# Fitting a nanobody to a bacterial DUF4258 protein

A phenylalanine in a loop, followed directly by a proline and a tyrosine, is the landmark of our site. Nearby strands carry a mix of hydrophobic and polar side chains. The target is a bacterial DUF4258 domain-containing protein, and the binder is a nanobody of 124 residues.

Target sequence: MDIHKIQTLFQNRSVKWSTHCLERMQERDILRDDVISCVLRGEIIEDYPNDFPYPSCLIFGYTTQDKVLHIVIGADETTAYVITAYYPSTDKFEADLRTRKER

Starting nanobody: EVQLVESGGRLVRTGGSLRLSCAASGFTSSIKAIGWFRQAPGKEREVVAAISSSSGSTWHADFVKGRFTISRDNAKNTVYLQMNSLKPEDTAVYYCAAMISNTEWFTPLVFDYWGQGTQVTVSS

Here is the predicted structure of the unmutated complex.
């Protein structure tokens, strides 16, 4: 998946926010502007082209207040889907918050 | 906390069959779906099949086209992957994973708990 395609979809407001995603964002005090900032300033750190129903990826980026945020994005040809968002921790990621820990 | 333990991976010949098991323990009532994923050397982890905990509905990736079947035994908290007509391209580490989020996406990124993986090797 191409980060520039996802950024273009966000800039064109071709984005869908599921009820599940919005509920998780509310529980985690994540604003839509924080997700948008993270995507527009971010990079793909994990890519899953064979997912259902569409390809998905993990984006590493920063909120409007420069906090590290992870966004799970799916995309088809015309639409980006915000699947979930969370503040990463060292439970599952190394100290760089980019590299997933071994199992 | 949920713990997942895979078993059953081994060396098999092309055309052979193998059944993988995924035993779940801990807070298993929180699980919304269990999926099987695989990762070949140098490739991304990809979804193979999934089963809903509540309904028992199943889904299978197109590349396993009726060759693999996911199933479960609720009494044993165990999910299986029956693998038939195995091909060398099925060689990978196979992982089971549990999702506690209520979503229709089968991406590794929404699966919260993972097993250690079990190696399947298909010889030509």
């Amino acid at each position: 998946m191409d980060i520039h395609k996802i950024q273009t979809l966000f800039q064109n407001r071709s984005v869908k926010w599921s009820t599940h995603c919005l509920e998780r964002m509310q529980e985690r005090d994540i604003l839509r502007d924080d997700v948008i900032s993270c995507v527009l300033r971010g990079e793909i750190i994990e890519d899953y082209p064979n997912d259902f129903p569409y390809p998905s990826c993990l984006i590493f980026g920063y909120t409007t207040q420069d906090k590290v945020l992870h966004i799970v994005i799916g995309a088809d040809e015309t639409t980006a889907y915000v699947i979930t968002a969370y503040y990463p921790s060292t439970d599952k990621f190394e100290a760089d918050l980019r590299t997933r820990k071994e199992r | 906390e949920v713990q997942l333990v895979e078993s059953g991976g081994r060396l098999v010949r092309t055309g052979g069959s193998l059944r993988l098991s995924c035993a779940a323990s801990g807070f298993t009532s929180s699980i919304k779906a269990i999926g099987w994923f695989r990762q070949a050397p140098g490739k991304e982890r990809e979804v193979v099949a999934a089963i809903s905990s509540s309904s028992g509905s199943t889904w299978h990736a197109d590349f396993v086209k009726g060759r693999f079947t996911i199933s479960r035994d609720n009494a044993k908290n165990t999910v299986y992957l029956q693998m038939n007509s195995l091909k060398p391209e099925d060689t990978a580490v196979y992982y089971c994973a549990a999702m506690i989020s209520n979503t229709e996406w089968f991406t590794p990124l929404v699966f919260d708990y993972w097993g250690q993986g079990t190696q399947v090797t298909v010889s030509s």

Every structure and every effect on binding here is computed rather than measured. We number residues sequentially along each chain, without an antibody scheme. Each variant changes one binder residue in the running best, usually in CDR3, the third antigen-binding loop.

## 1. S52R

We begin in CDR2, where S52R replaces a serine that has no lasting contact with the target. With the arginine introduced, predicted affinity rises sharply, and this variant becomes the running best.

The arginine finds no regular partner either, although binder Trp105 now also rests against target Phe52. The effect may be indirect, through the shape of the binder's loops, but contacts at the changed position do not explain it.

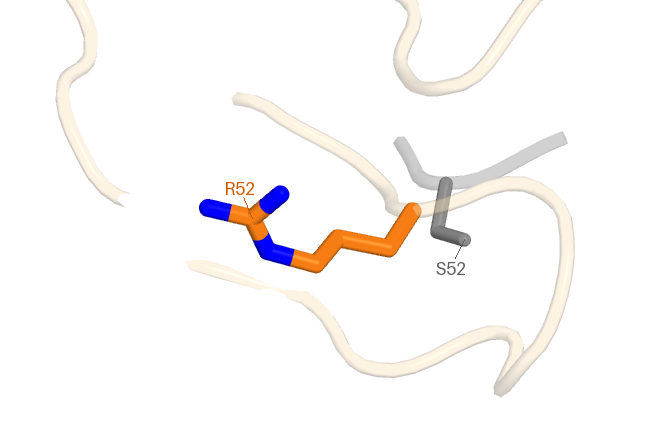
S52R, with the old side chain gray and the new one orange; target residues, blue in other close-ups, are too distant to be drawn. Dashes in these pictures mark polar contacts in a single prediction; only those that persist from model to model count as bonds in the text.

## 2. L109Y

Binder Leu109, in CDR3, lies against target Tyr48, Cys57, Leu58 and Val72. The L109Y variant is set against the running best, and its predicted binding is far inferior. Leucine stays.

The tyrosine hydrogen-bonds to target Tyr48 and Arg100 and reaches Thr84 and Tyr86, but leaves Cys57 and Leu58. Meanwhile binder Thr107 loses its hydrogen bond to target Ser56, and binder Pro108 comes off target Tyr48. The large ring probably fits only by displacing its neighbours.

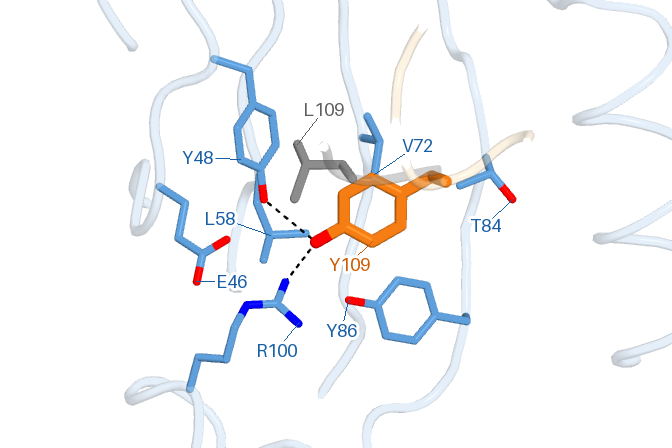
L109Y among target Tyr48, Val72, Thr84, Tyr86 and Arg100.

## 3. W105S

Binder Trp105, also in CDR3, spans Phe52, Pro53 and Tyr54 on the target's loop and Gly74, Tyr81 and Ile83 on its strands. W105S greatly weakens predicted binding, so we keep tryptophan.

The variant cannot be placed on the target reliably, leaving no new contacts to inspect. Serine is presumably too small and polar to cover the surface that the indole ring buries.

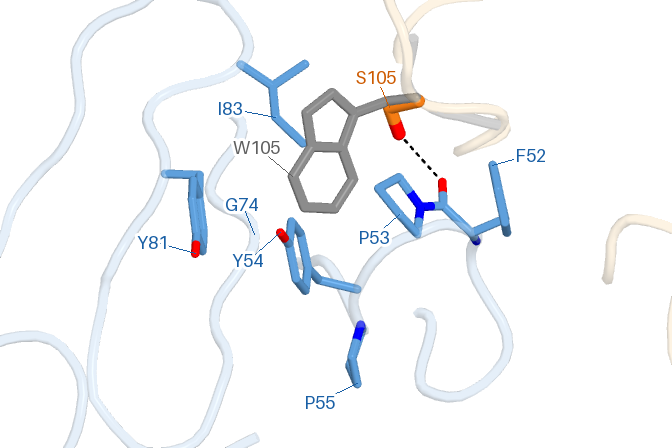
W105S with target Phe52, Pro53, Tyr54, Tyr81 and Ile83.

## 4. L109D

L109D puts a short acid where leucine meets target Tyr48, Cys57, Leu58 and Val72. This variant is expected to associate much less readily than the running best, and we set it aside.

The aspartate forms a salt bridge with target Arg100 and a hydrogen bond to target Tyr86. Of leucine's partners, however, only Val72 remains, and binder Thr107 no longer nestles against target Asp51. The new polar bonds may not repay the lost packing and the cost of stripping water from a charge.

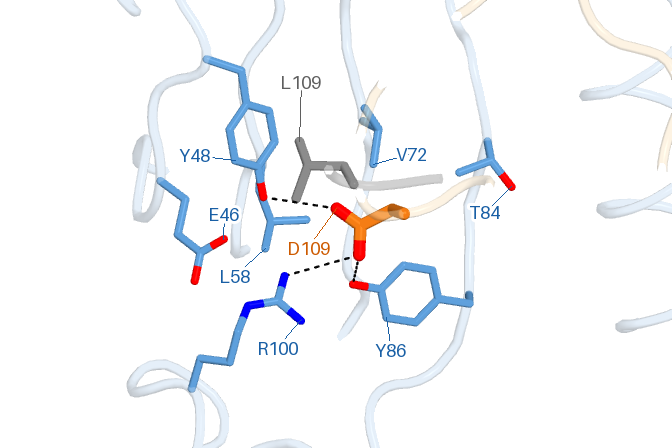
L109D beside target Val72, Tyr86 and Arg100.

## 5. N102S

N102S shortens a CDR3 asparagine that shares a backbone hydrogen bond with His20, in a target helix. Versus the running best, it is predicted to bind about equally well, and the change is not carried forward.

The serine only grazes target His20. Since the hydrogen bond goes at little cost, it probably contributes little.

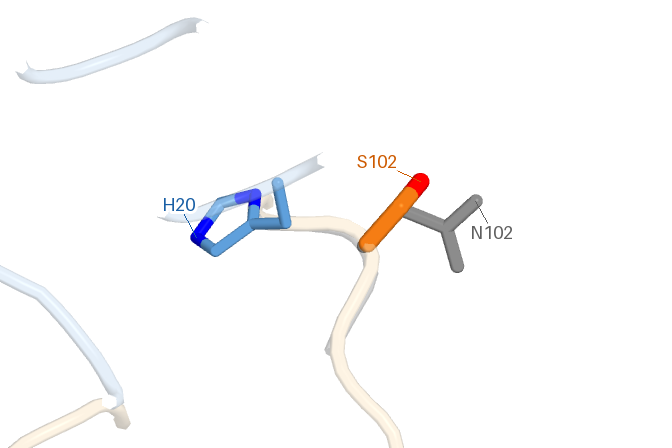
N102S next to target His20.

## 6. T107K

Binder Thr107, in CDR3, sits against target Asp51 and hydrogen-bonds to both that residue and target Ser56. The model says T107K weakens the interface severely, so threonine remains.

Lysine makes a salt bridge with target Asp51, but the bond to Ser56 goes and the nanobody shifts. Binder Phe106 loses its backbone hydrogen bond with target Phe52, and binder Glu46 its bond to target Asn50. New contacts with target His20 and Glu23 do not compensate. The charge is complementary, but the side chain seems too long.

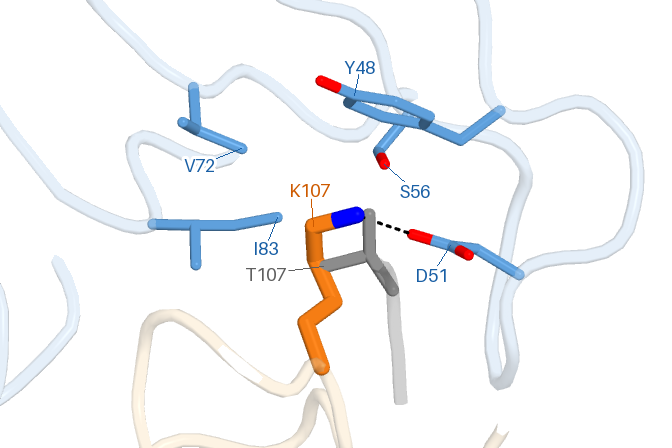
T107K with target Tyr48, Asp51, Ser56 and Val72.

## 7. F106L

F106L alters the CDR3 phenylalanine that leans on target Phe52 and pairs with it backbone to backbone. With leucine introduced, computed affinity holds roughly steady, and the running best keeps phenylalanine.

Leucine preserves both the packing and the hydrogen bond. An aromatic ring appears unnecessary here when another sizeable hydrophobic group takes its place.

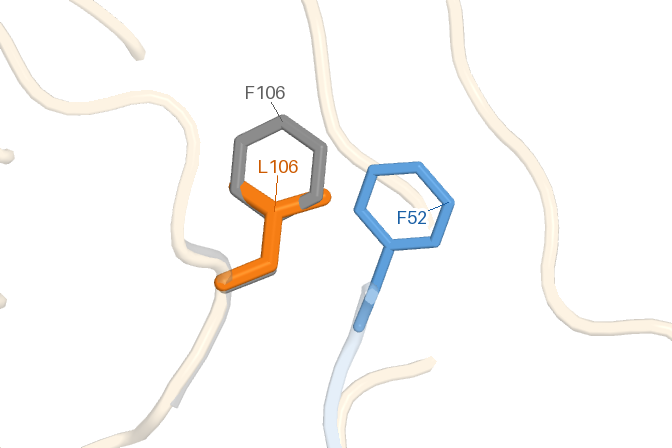
F106L beside target Phe52.

## 8. L109E

L109E offers a longer acid in place of the leucine touching target Tyr48, Cys57, Leu58 and Val72. Set against the running best, its predicted binding is about the same, and leucine is retained.

Like aspartate, glutamate pairs with target Arg100 and hydrogen-bonds to target Tyr86, though it also approaches the like charge of target Glu46. This time binder Thr107 keeps all its contacts. The extra methylene may let the acid reach its partners without tugging on the loop.

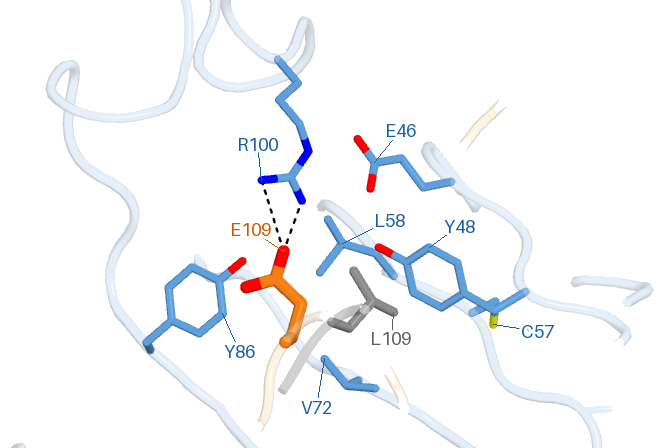
L109E among target Glu46, Val72, Tyr86 and Arg100.

## 9. L109I

L109I swaps that same leucine, on the patch around target Leu58 and Val72, for its isomer. The change greatly weakens modelled binding and is dropped.

Isoleucine keeps target Val72 but trades the other partners for target Thr84 and Tyr86. As with tyrosine, binder Thr107 lets go of target Ser56, and binder Pro108 of target Tyr48. Branching next to the backbone probably disturbs the loop, so equal size and hydrophobicity need not mean equal fit.

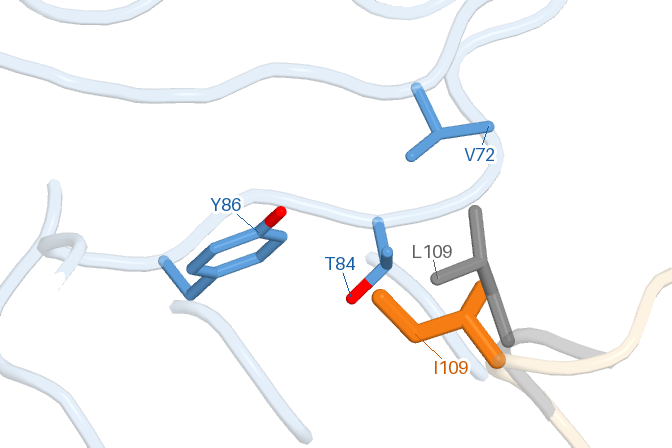
L109I with target Val72, Thr84 and Tyr86, the old binder laid onto the new pose.

## 10. T107H

T107H places a ring where threonine hydrogen-bonds to target Asp51 and Ser56. The variant is predicted to associate far less readily than the running best, which stands.

Histidine touches target Tyr48, Asp51 and Val72 but makes neither hydrogen bond. The nanobody moves again, and binder Glu46 parts from target Asn50. Together with lysine, this suggests a space suited to a small polar group.

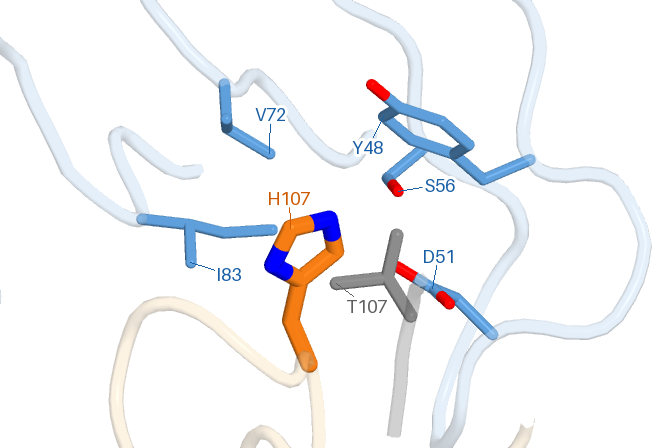
T107H with target Tyr48, Asp51, Ser56 and Val72.

## 11. F106P

F106P replaces the phenylalanine whose side chain and backbone both engage target Phe52. Versus the running best, it binds far worse in the prediction and is discarded.

No dependable arrangement of the complex emerges, so we can only infer why. Proline restricts the backbone, lacks an amide hydrogen and offers less surface, any of which could spoil the pairing with the target's loop.

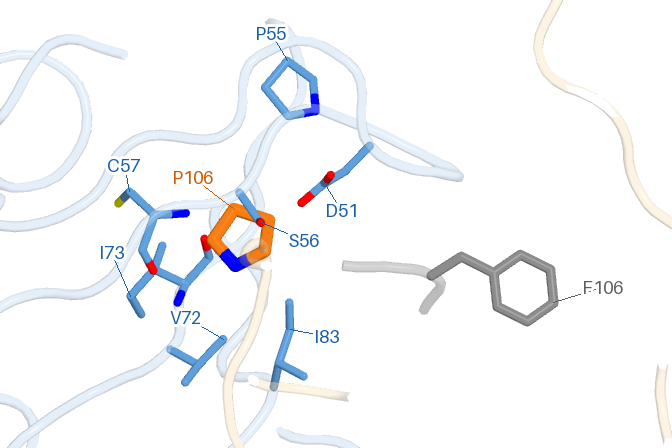
F106P laid onto the earlier design's pose, with target Asp51, Pro55, Ser56, Val72 and Ile83.

## 12. W105I

W105I puts a branched aliphatic residue where tryptophan stretches from the target's Phe52 loop to its Tyr81 and Ile83. The model says the interface becomes much weaker, and tryptophan stays.

The nanobody's position is too uncertain to assign contacts. Hydrophobic character alone seems insufficient, perhaps because isoleucine has no broad, flat face.

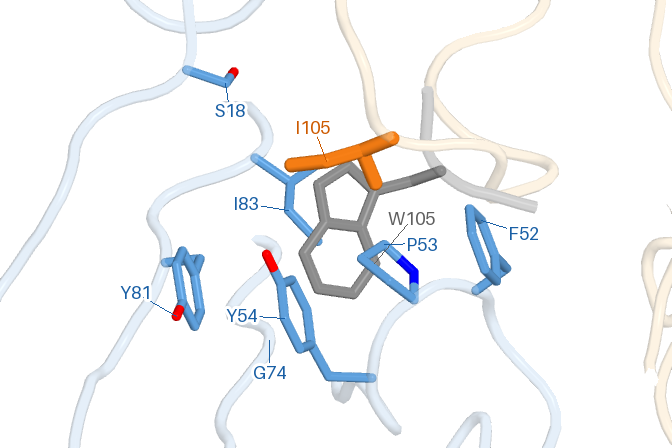
W105I among target Phe52, Pro53, Tyr54, Tyr81 and Ile83.

## 13. P108R

Binder Pro108, in CDR3, rests on target Tyr48. With P108R introduced, predicted affinity rises, and the running best now carries S52R+P108R.

Arginine keeps the contact with target Tyr48 and also lies along target Arg100, despite the positive charges of that residue and nearby target Arg103. Arginines can stack on one another, so added packing may outweigh the repulsion. Releasing proline's backbone constraint could also contribute.

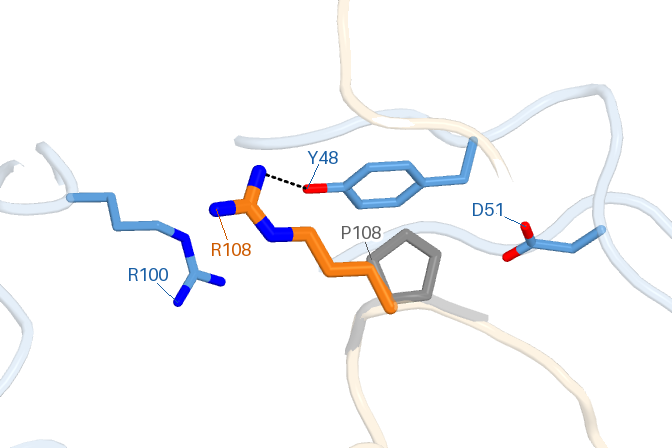
P108R with target Tyr48, Asp51 and Arg100.

## 14. W105H

W105H substitutes a smaller aromatic ring for the indole bridging the target's Phe52 loop and strands. Set against the running best, its computed binding is far inferior, and we leave it behind.

Histidine still reaches target Pro53 and Ile83, but misses Phe52, Tyr54, Gly74 and Tyr81. This smaller, more polar ring apparently covers too little of the site.

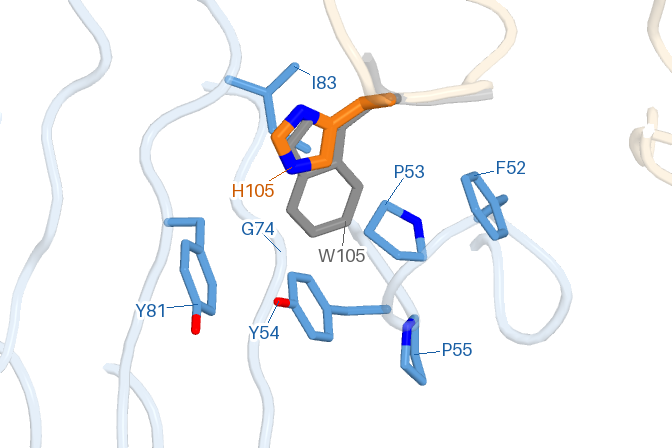
W105H with target Phe52, Pro53, Tyr54, Gly74, Tyr81 and Ile83.

## 15. W59F

Binder Trp59, in CDR2, lies against target Phe52. W59F has no appreciable effect on predicted binding, and the running best is unchanged.

Phenylalanine makes the same contact, so a single ring seems sufficient here. How much a tryptophan's size matters likely depends on how much of it the target uses.

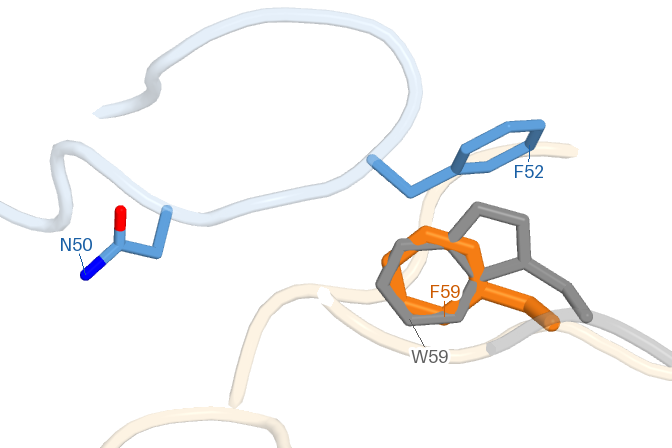
W59F near target Asn50 and Phe52.

## 16. F106H

F106H brings a polar ring to the position where phenylalanine meets the side chain and backbone of target Phe52. We expect from the model that it associates much less readily than the running best, so phenylalanine remains.

The prediction settles on no trustworthy placement. Since leucine is tolerated and histidine is not, hydrophobicity probably matters more here than aromaticity.

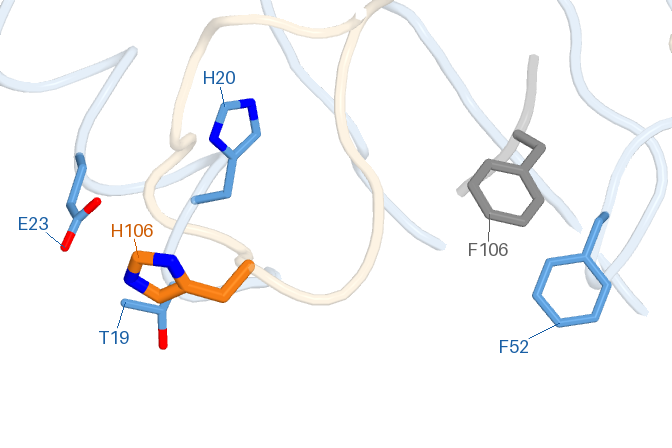
F106H laid onto the earlier design's pose, with target Thr19, His20, Glu23 and Phe52.

## 17. W105L

W105L sets leucine in place of the tryptophan covering target Phe52, Pro53, Tyr54, Gly74, Tyr81 and Ile83. Versus the running best, it is predicted to bind far worse and is not kept.

Here too the bound geometry is unresolved. Leucine can stand in for the neighbouring phenylalanine, but presumably cannot span loop and strands as the indole does.

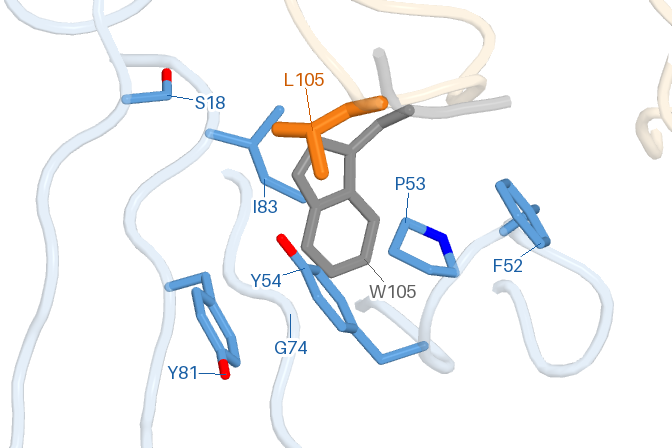
W105L among target Phe52, Pro53, Tyr54, Tyr81 and Ile83.

## 18. L109E

L109E now enters a binder that has Arg108 next door, and whose leucine touches target Tyr48, Leu58 and Val72. The model says it strengthens the interface, and the change joins the running best.

Glutamate again forms a salt bridge with target Arg100, hydrogen-bonds to Tyr86 and touches Val72, still near the target's Glu46. Now it also lies against target Tyr48 and hydrogen-bonds to it. A change that is neutral beside proline thus helps beside arginine, which may offset the acid's charge or let the backbone position it better.

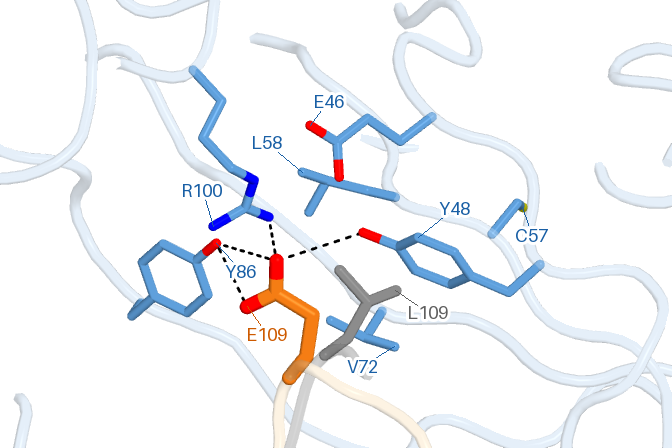
L109E with target Glu46, Tyr48, Val72, Tyr86 and Arg100.

## 19. T107R

T107R exchanges the threonine bonded to target Asp51 and Ser56 for a long, positive side chain. With it introduced, predicted affinity falls steeply, and we keep threonine.

Arginine gains a salt bridge with target Asp51 but gives up the bond to Ser56. In the binder's framework, Glu46 and Phe63 lose hold of target Asn50. As with lysine, making room for the charge probably costs more than the ion pair returns.

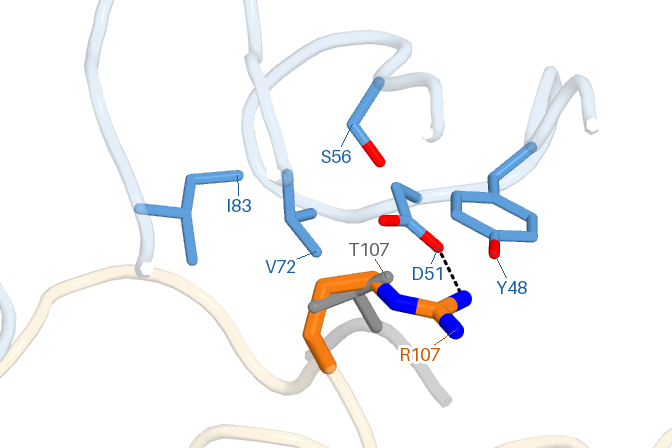
T107R with target Tyr48, Asp51, Ser56, Val72 and Ile83.

## What this target wants from a binder

The best design of the series is S52R+P108R+L109E, with a confidently modelled interface and predicted binding far better than the start.

Its sequence: EVQLVESGGRLVRTGGSLRLSCAASGFTSSIKAIGWFRQAPGKEREVVAAIRSSSGSTWHADFVKGRFTISRDNAKNTVYLQMNSLKPEDTAVYYCAAMISNTEWFTREVFDYWGQGTQVTVSS

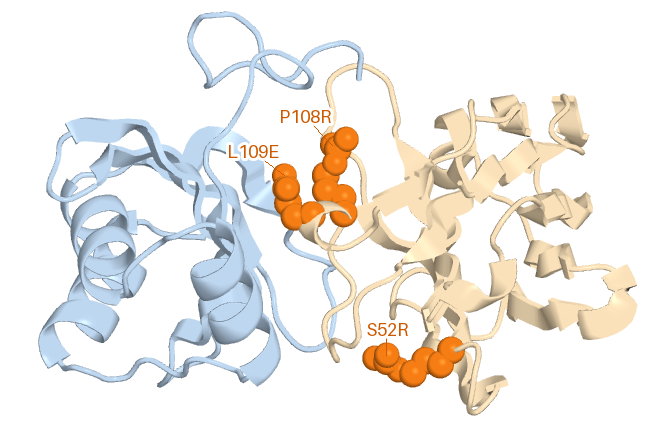
The whole complex, with the target pale blue, the binder pale orange and the side chains of S52R+P108R+L109E as orange spheres.

The predictions favor an interface carried by binder positions 105 to 109 in CDR3. At 105 they favor tryptophan, broad enough to join the target's Phe52 loop to its strands, over every smaller residue tried. At 106 they accept phenylalanine or leucine, hydrophobic and paired through the backbone with target Phe52, and disfavor proline and histidine. At 107 they favor compact threonine, bonded to target Asp51 and Ser56. Bulky residues are best avoided there, even when they offer a salt bridge.

Positions 108 and 109 are best chosen together, with arginine followed by glutamate preferred against target Tyr48, Tyr86 and Arg100. Leucine is workable at 109, whereas the shorter aspartate, the differently branched isoleucine and the larger tyrosine all fare poorly beside Pro108.

Elsewhere in the binder, the predictions strongly favor arginine at 52, for reasons the contacts leave open, and tolerate phenylalanine at 59 and serine at 102. Throughout, they suggest judging a new contact by whether the neighbouring residues keep theirs.